Researcher: The target is a HutD-family protein from Sphingopyxis: MTSVRHLPAEARIARAWRNGGGVTRDVALFPEGAGDEDFLWRASIATIAADGPFSPWPGVDRALMLLHGKLTLAVGDDERDLEAGDPAQAFAGEEAVSARPCGGACIVLNLMARRGDARIMLERWTTGRLSKADQLLLLAESATTIGLNGQSINLAAEDALLLTPKEVTGLTFDHPVIVAEIFSGAEQFAQI

The starting design is a 63-residue minibinder: MDAEKYIKDHVLTEEEIKKFKKYMEKMGITYEEILEMFQKYFDKNKDKKTPEEIAKDFYKVII

Folding the sequences together gives this model.
């Protein structure tokens, strides 16, 4: 039996930013029931409508992918011009980070991993792959049919699935899918 | 809950509320929808946190 969590976009609990510059919708927090202080890893989708800073997240590593729009991301002294389709951007949660939408509101996928407890690799896959990750989060950018172990799962745009790669015997997509590979444990990802 | 009054009294200044309303309307989100978002977040967290903590966490810049 394959353990699969369906994470539909319409079920998300949103939070509106104090500065009025955006809204964040949580996709998943792990372990289930975790909050901001005790997650091991977290996935969220944010709408960024105004120039402004990100919150600092001490002890957290981040990956960010632009889903819609154009965005200038400043990380410390480094500026990164992003368009939808660009690869994920990685940075430490301690960095001073800000964003400037260009020409309208942007939508981003944000992955956070508590350093030492989890590491995340975030990219687009056109086909299913073998993965040694402990968990796999799939996110549809558009309506997508996922083939999983001989069953079909229909996802609307921004719907997600959370699954365990070692239980997967077949994985197919009829459109590219955003994938977060989540690795647990400090020894796999320790840096000296 | 009178979420607007609570926010004004405990979380945001009147100037911040005006700016907040203007920006959310630009995003196509009504202030009533923001209050519904707050109510859902409050309901999820009321057994773990005080109303003050919940309001503070709700309005974090989470990005």
């Amino acid at each position: 039996m394959t353990s699969v969590r369906h994470l539909p976009a319409e079920a998300r609990i949103a939070r509106a930013w104090r500065n009025g510059g955006g809204v964040t919708r949580d996709v998943a927090l792990f372990p289930e029931g975790a909050g901001d202080e005790d997650f091991l890893w977290r996935a969220s989708i944010a709408t960024i409508a105004a120039d402004g800073p990100f919150s600092p997240w001490p002890g957290v590593d981040r990956a960010l992918m632009l889903l819609h729009g154009k965005l200038t991301l400043a990380v410390g002294d480094d500026e990164r011009d992003l368009e939808a389709g660009d690869p994920a951007q990685a940075f430490a949660g301690e960095e001073a980070v800000s964003a400037r939408p260009c020409g309208g509101a942007c939508i981003v996928l944000n992955l956070m991993a508590r350093r030492g407890d989890a590491r995340i690799m975030l990219e687009r896959w056109t086909t299913g792959r073998l993965s040694k990750a402990d968990q796999l989060l799939l996110l549809a950018e558009s309506a997508t049919t996922i083939g999983l172990n001989g069953q079909s799962i229909n996802l609307a745009a921004e719907d997600a699935l959370l699954l365990t790669p070692k239980e997967v015997t077949g994985l197919t997509f009829d459109h590219p899918v955003i994938v977060a590979e989540i690795f647990s444990g400090a020894e796999q990802f320790a840096q000296i | 809950m009178d979420a607007e009054k609570y926010i004004k009294d405990h979380v945001l200044t009147e100037e911040e509320i005006k700016k907040f309303k203007k920006y959310m309307e630009k995003m196509g989100i009504t202030y009533e929808e923001i209050l519904e978002m707050f109510q859902k977040y409050f309901d999820k967290n009321k057994d773990k946190k005080t109303p003050e903590e919940i309001a503070k966490d709700f309005y974090k810049v989470i990005i």

Where do they meet?

Modeller: The binder's helices cover the target's strand and loop residues from Ile13 to Thr24, while its tail reaches target Trp17, Phe54 and Ser55. All structures and binding outcomes here are predicted rather than measured.

Researcher: What do Glu16Trp and Met37Val do together?

Modeller: They make the modelled interaction much weaker. Glu16, in binder helix 2, forms a salt bridge with target Arg18, and Met37, in helix 3, rests on target Ala14. One mutation removes a charge and the other shortens a side chain, but with no reliable pose their effects can't be separated.

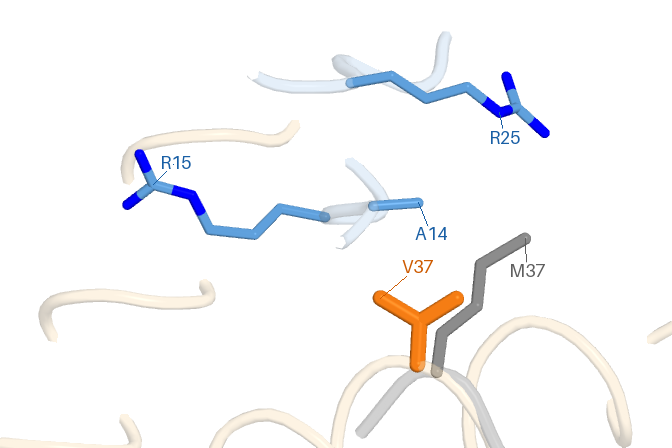
Met37Val is overlaid on the starting pose, with the old side chain gray, the new one orange, and target Ala14, Arg15 and Arg25 blue. Dashes in these pictures mark polar contacts in a single prediction; some don't hold up in repeat predictions, and the text doesn't count them.

Researcher: And Leu12Phe with Tyr41Thr?

Modeller: Predicted binding is far weaker. Binder Leu12, in a loop, lies against target Arg18, while Tyr41 in helix 3 covers target Ile13 and Arg15 and hydrogen-bonds to the latter. Threonine may fall short, or phenylalanine may crowd its neighbours; the candidate can't be placed confidently.

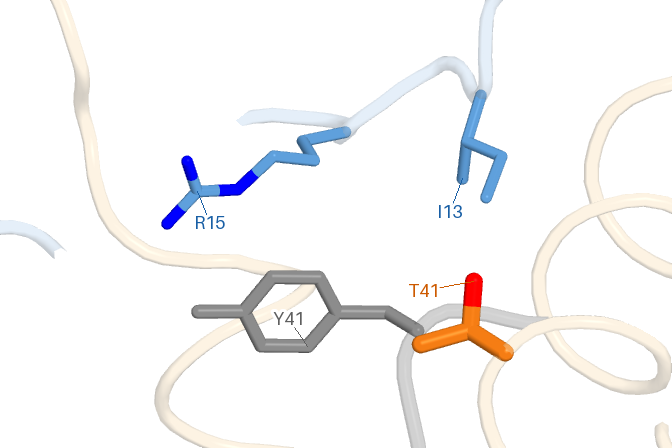
Tyr41Thr is shown beside target Ile13 and Arg15.

Researcher: What about Glu16Phe alone?

Modeller: The modelled interaction weakens sharply, leaving no dependable pose. An aromatic ring can't replace the salt bridge to target Arg18, which may also apply to the earlier tryptophan.

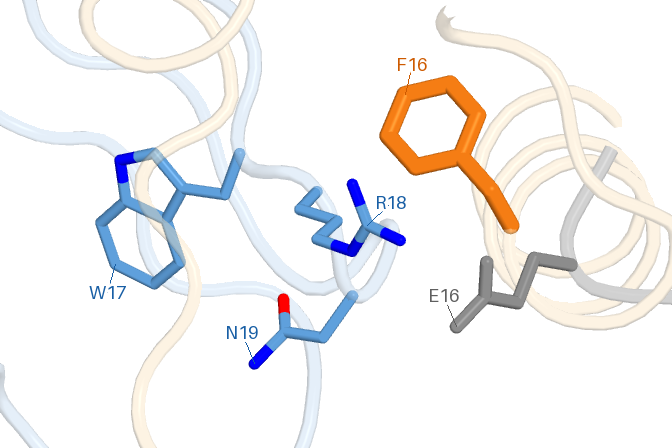
Glu16Phe is overlaid on the starting pose near target Trp17, Arg18 and Asn19.

Researcher: How do Phe20Val and Phe58Ser fare?

Modeller: Computed binding gets much weaker, and the placement is uncertain. Both original rings, in helices 2 and 4, touch target Ala16; binder Phe20 also meets target Gly20, and binder Phe58 target Arg15. Smaller side chains plausibly leave gaps, though either mutation could be responsible.

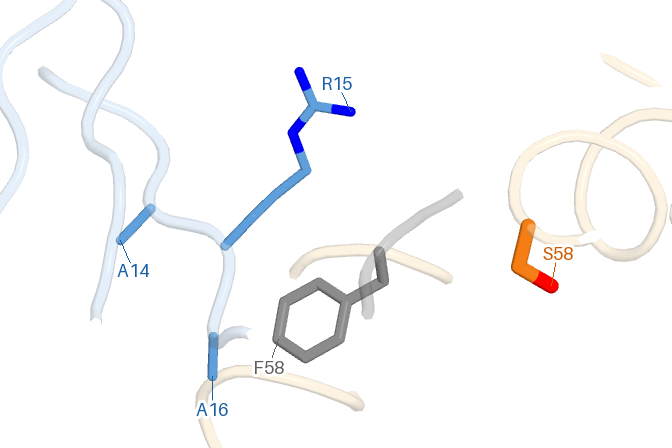
Phe58Ser is overlaid on the starting pose beside target Ala14, Arg15 and Ala16.

Researcher: What happens with Tyr59Phe?

Modeller: The modelled interaction gets stronger, and this candidate becomes the current lead. In helix 4, either residue lies against target Arg18 and shares a backbone hydrogen bond with it. The contacts don't explain why dropping the hydroxyl helps.

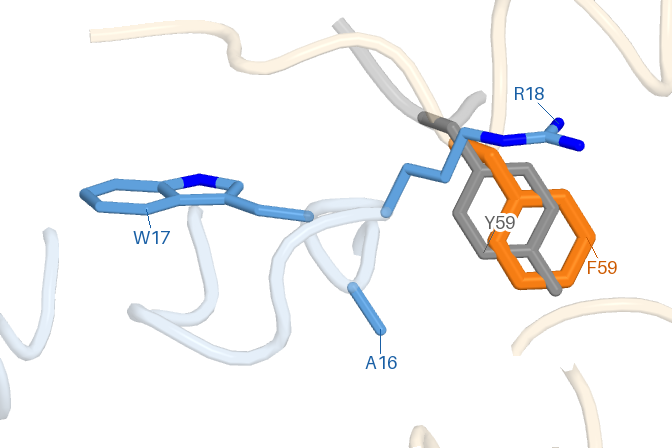
Tyr59Phe appears with target Ala16, Trp17 and Arg18.

Researcher: And adding Lys60Gly?

Modeller: That greatly weakens predicted binding. The tail's lysine sits near target Arg15, a like charge, but forms a salt bridge with target Asp36. Glycine only grazes target Ser55, and the tail's contacts shift: binder Val61 loses target Trp17 and Ser55, while binder Ile62 trades target Arg15 for Trp17. The bridge probably anchors the tail.

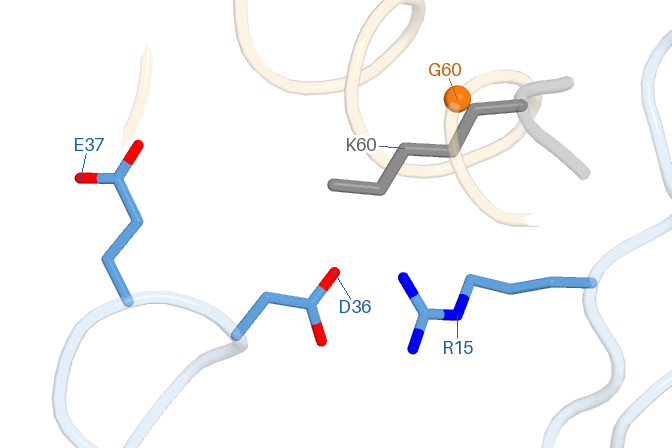
Lys60Gly is shown near target Arg15, Asp36 and Glu37.

Researcher: What about Tyr41Asp with Phe59Met?

Modeller: The modelled interaction is far weaker, with no trustworthy pose. Aspartate removes the ring over target Ile13 and Arg15, and methionine the ring against target Arg18. Either loss of flat packing surface could matter.

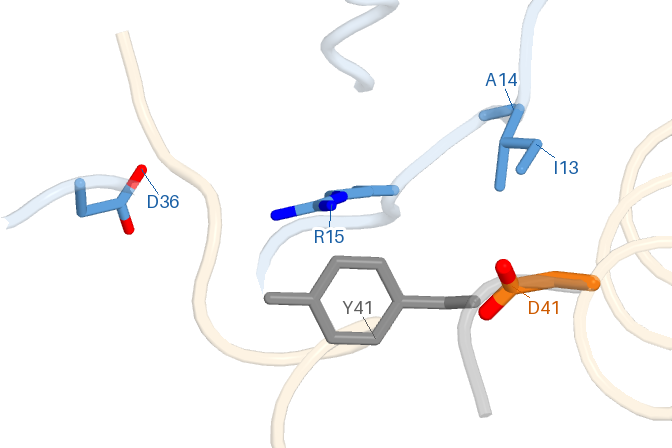
Tyr41Asp appears among target Ile13, Ala14, Arg15 and Asp36.

Researcher: How does Lys60Ile compare with the current lead?

Modeller: It is predicted to bind much more weakly, and its position is unresolved. Isoleucine has bulk that glycine lacks, but neither can pair with target Asp36, suggesting that the charge matters.

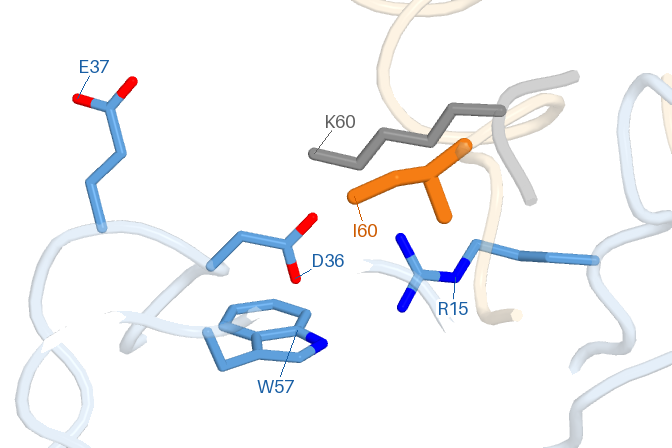
Lys60Ile is shown with target Arg15, Asp36, Glu37 and Trp57.

Researcher: And Phe59Asp?

Modeller: Computed binding weakens greatly, with no clear pose. Although aspartate could attract target Arg18, this position seems to need a ring lying against that arginine.

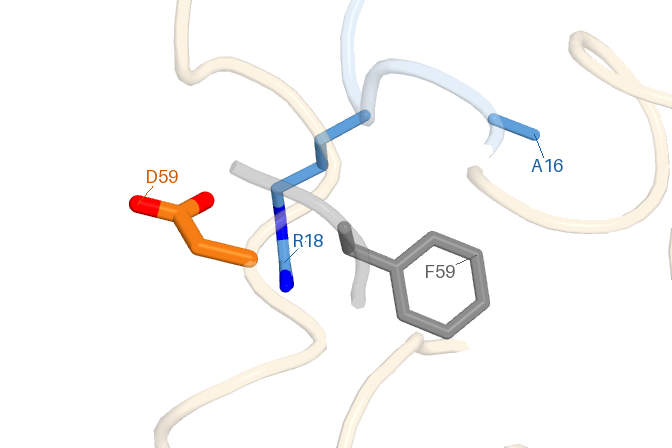
Phe59Asp is overlaid on the earlier pose beside target Ala16 and Arg18.

Researcher: What do Ile62Ser and Ile63Arg do?

Modeller: They leave the modelled interaction far weaker. In the tail, Ile62 nestles against target Arg15, Thr24 and Trp57, whereas serine only brushes the surface. Arginine keeps binder Ile63's contacts with target Trp17 and Phe54 and adds a hydrogen bond to target Ala50's backbone, but loses the backbone pairing with target Ser55. Together, the polar replacements appear to loosen the tail.

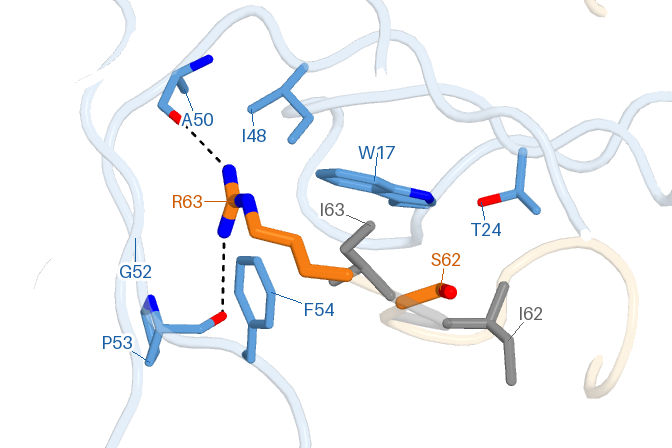
Ile62Ser and Ile63Arg appear with target residues including Trp17, Thr24, Ala50 and Phe54.

Researcher: What about Phe20His?

Modeller: Predicted binding is stronger, so His20 joins Phe59 in the current lead. In the preceding lead, binder Phe20 rests on target Ala16 and Arg18. Histidine instead hydrogen-bonds to the backbone of target Trp17 and Arg18 and touches target Gly20, so a polar ring likely suits this loop's exposed backbone. Nearby, binder Tyr23 gains contact with target Gly21 and Ala49.

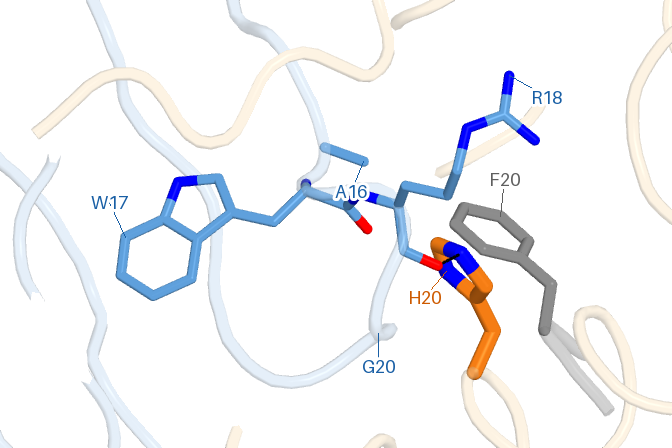
Phe20His is shown beside target Ala16, Trp17, Arg18 and Gly20.

Researcher: And Val11Asp?

Modeller: The modelled interaction becomes much weaker. Val11, in helix 1, hydrogen-bonds through its backbone to target Arg18; aspartate makes no consistent contact, and binder Tyr23 loses its added contacts. Since the lost bond comes from the backbone, valine may help indirectly by positioning the helix.

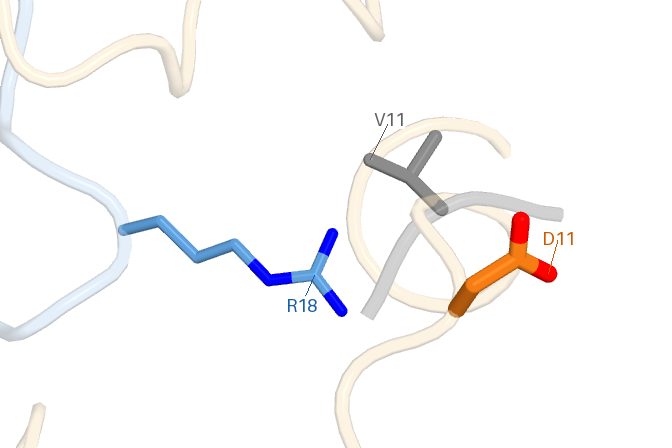
Val11Asp appears near target Arg18, with the old binder overlaid on the new pose.

Researcher: How does Phe59Val fare?

Modeller: Expected binding is far weaker, without a reliable pose. Binder Phe59 now touches target Ala16 as well as Arg18. Valine is hydrophobic but probably too short to replace the ring.

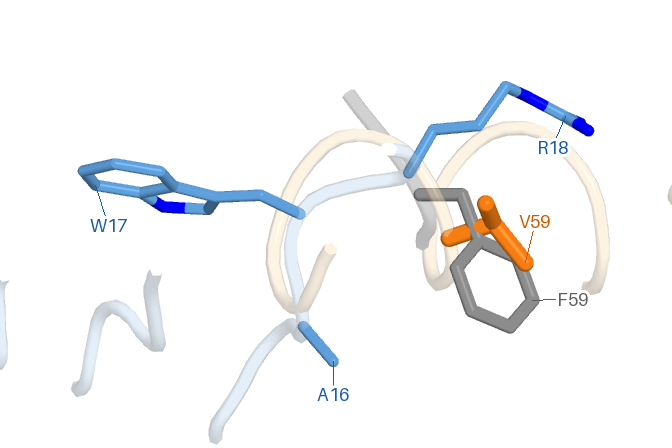
Phe59Val is overlaid on the earlier pose near target Ala16, Trp17 and Arg18.

Researcher: What happens with Asp57Phe?

Modeller: It weakens the modelled interaction severely, and the placement becomes uncertain. Asp57, in helix 4, bonds to target Arg15 through its backbone, as phenylalanine also could, so the contacts offer no clear explanation.

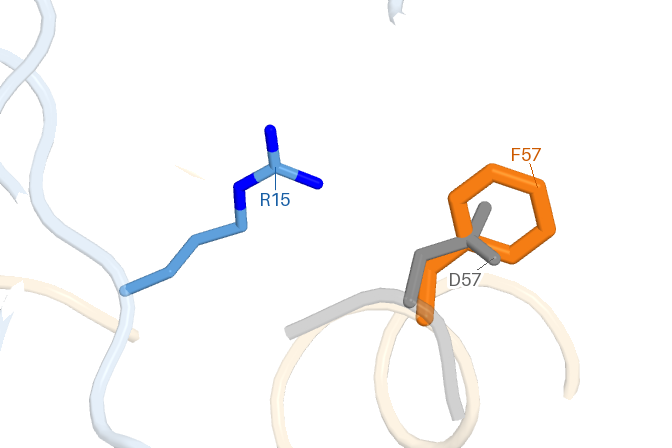
Asp57Phe is overlaid on the earlier pose beside target Arg15.

Researcher: And Lys60Phe?

Modeller: Much weaker binding is predicted, with no settled pose. Like glycine and isoleucine, phenylalanine can't form the salt bridge to target Asp36, the likely common cause.

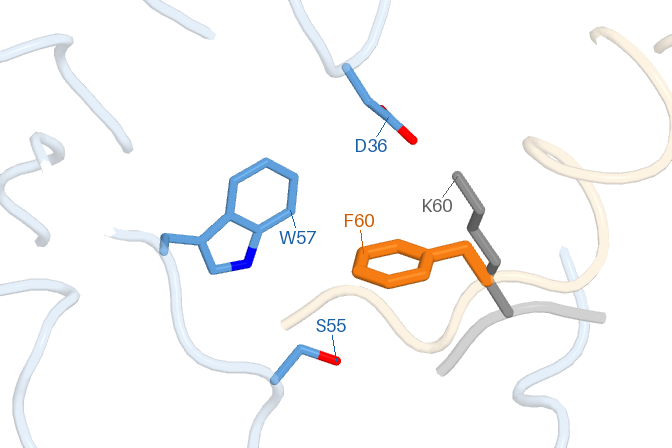
Lys60Phe is shown with target Asp36, Ser55 and Trp57.

Researcher: What about Val11Glu with Phe59Tyr?

Modeller: The modelled interaction gets far weaker, and the candidate can't be placed reliably. Both positions contact target Arg18 in the current lead. An acidic residue at 11 and tyrosine at 59 each rank lower in earlier comparisons, so both may contribute.

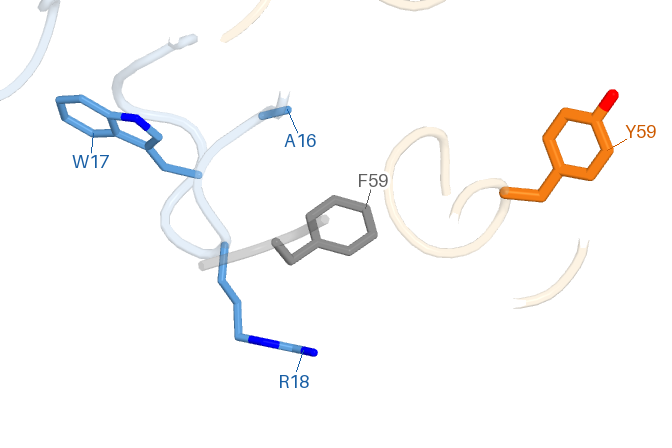
Phe59Tyr is overlaid on the earlier pose near target Ala16, Trp17 and Arg18.

Researcher: And Tyr23Asn with Lys44Leu?

Modeller: Computed binding gets stronger, and both enter the current lead. In helix 2, Tyr23 touches target Gly20, Gly21, Ala49 and Ala50; asparagine keeps only Gly20, which binder Met24 now meets too. In helix 3, leucine lies against target Ile13 as lysine does, and may be a better nonpolar partner. Neither mutation appears alone, so neither can take the credit.

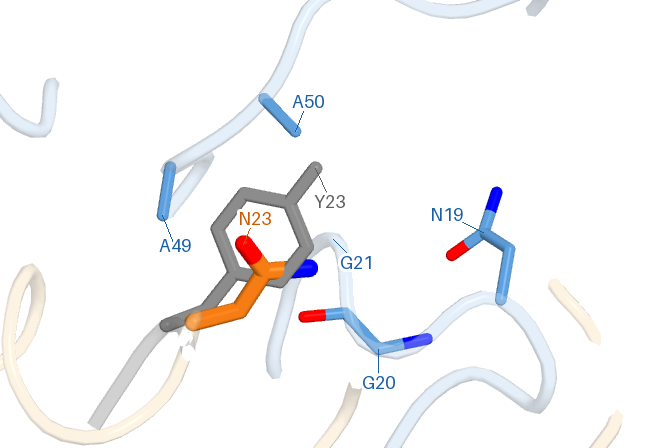
Tyr23Asn appears with target Asn19, Gly20, Gly21, Ala49 and Ala50.

Researcher: Which candidate ranks highest overall?

Modeller: The one carrying Phe20His, Tyr23Asn, Lys44Leu and Tyr59Phe. Its interface is confidently predicted, and its modelled interaction is far stronger than the starting design's. Its sequence is: MDAEKYIKDHVLTEEEIKKHKKNMEKMGITYEEILEMFQKYFDLNKDKKTPEEIAKDFFKVII

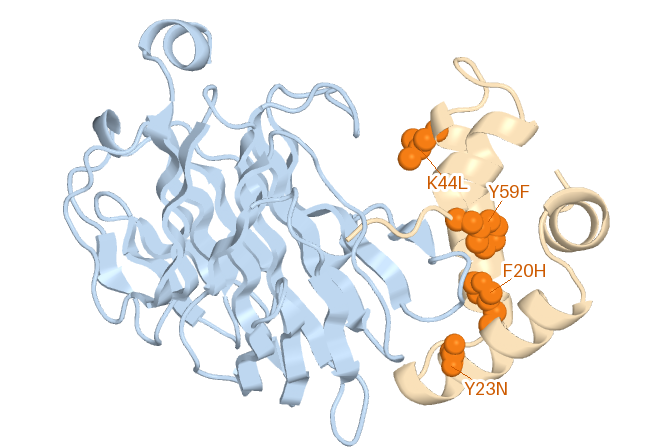
The whole complex shows the target in pale blue, the binder in pale orange, and side chains differing from the start as orange spheres.

Researcher: What does this target want from a binder?

Modeller: The predictions favor surrounding target Arg18 and its loop with an acidic side chain at binder position 16, phenylalanine at 59, a hydrogen-bonding histidine at 20 and the backbone of Val11. Along target Ile13 to Ala16, they favor keeping binder Tyr41 and Phe58 aromatic, though that evidence comes from paired mutations, as does the support for binder Asn23 and Leu44. In the tail, they favor a positive Lys60 facing target Asp36, followed by hydrophobic residues against target Trp17, Phe54 and Trp57.

They disfavor an acid at binder position 11, aromatic replacements for Glu16 or Asp57, small side chains at 59, uncharged ones at 60, and a polar pair at 62 and 63.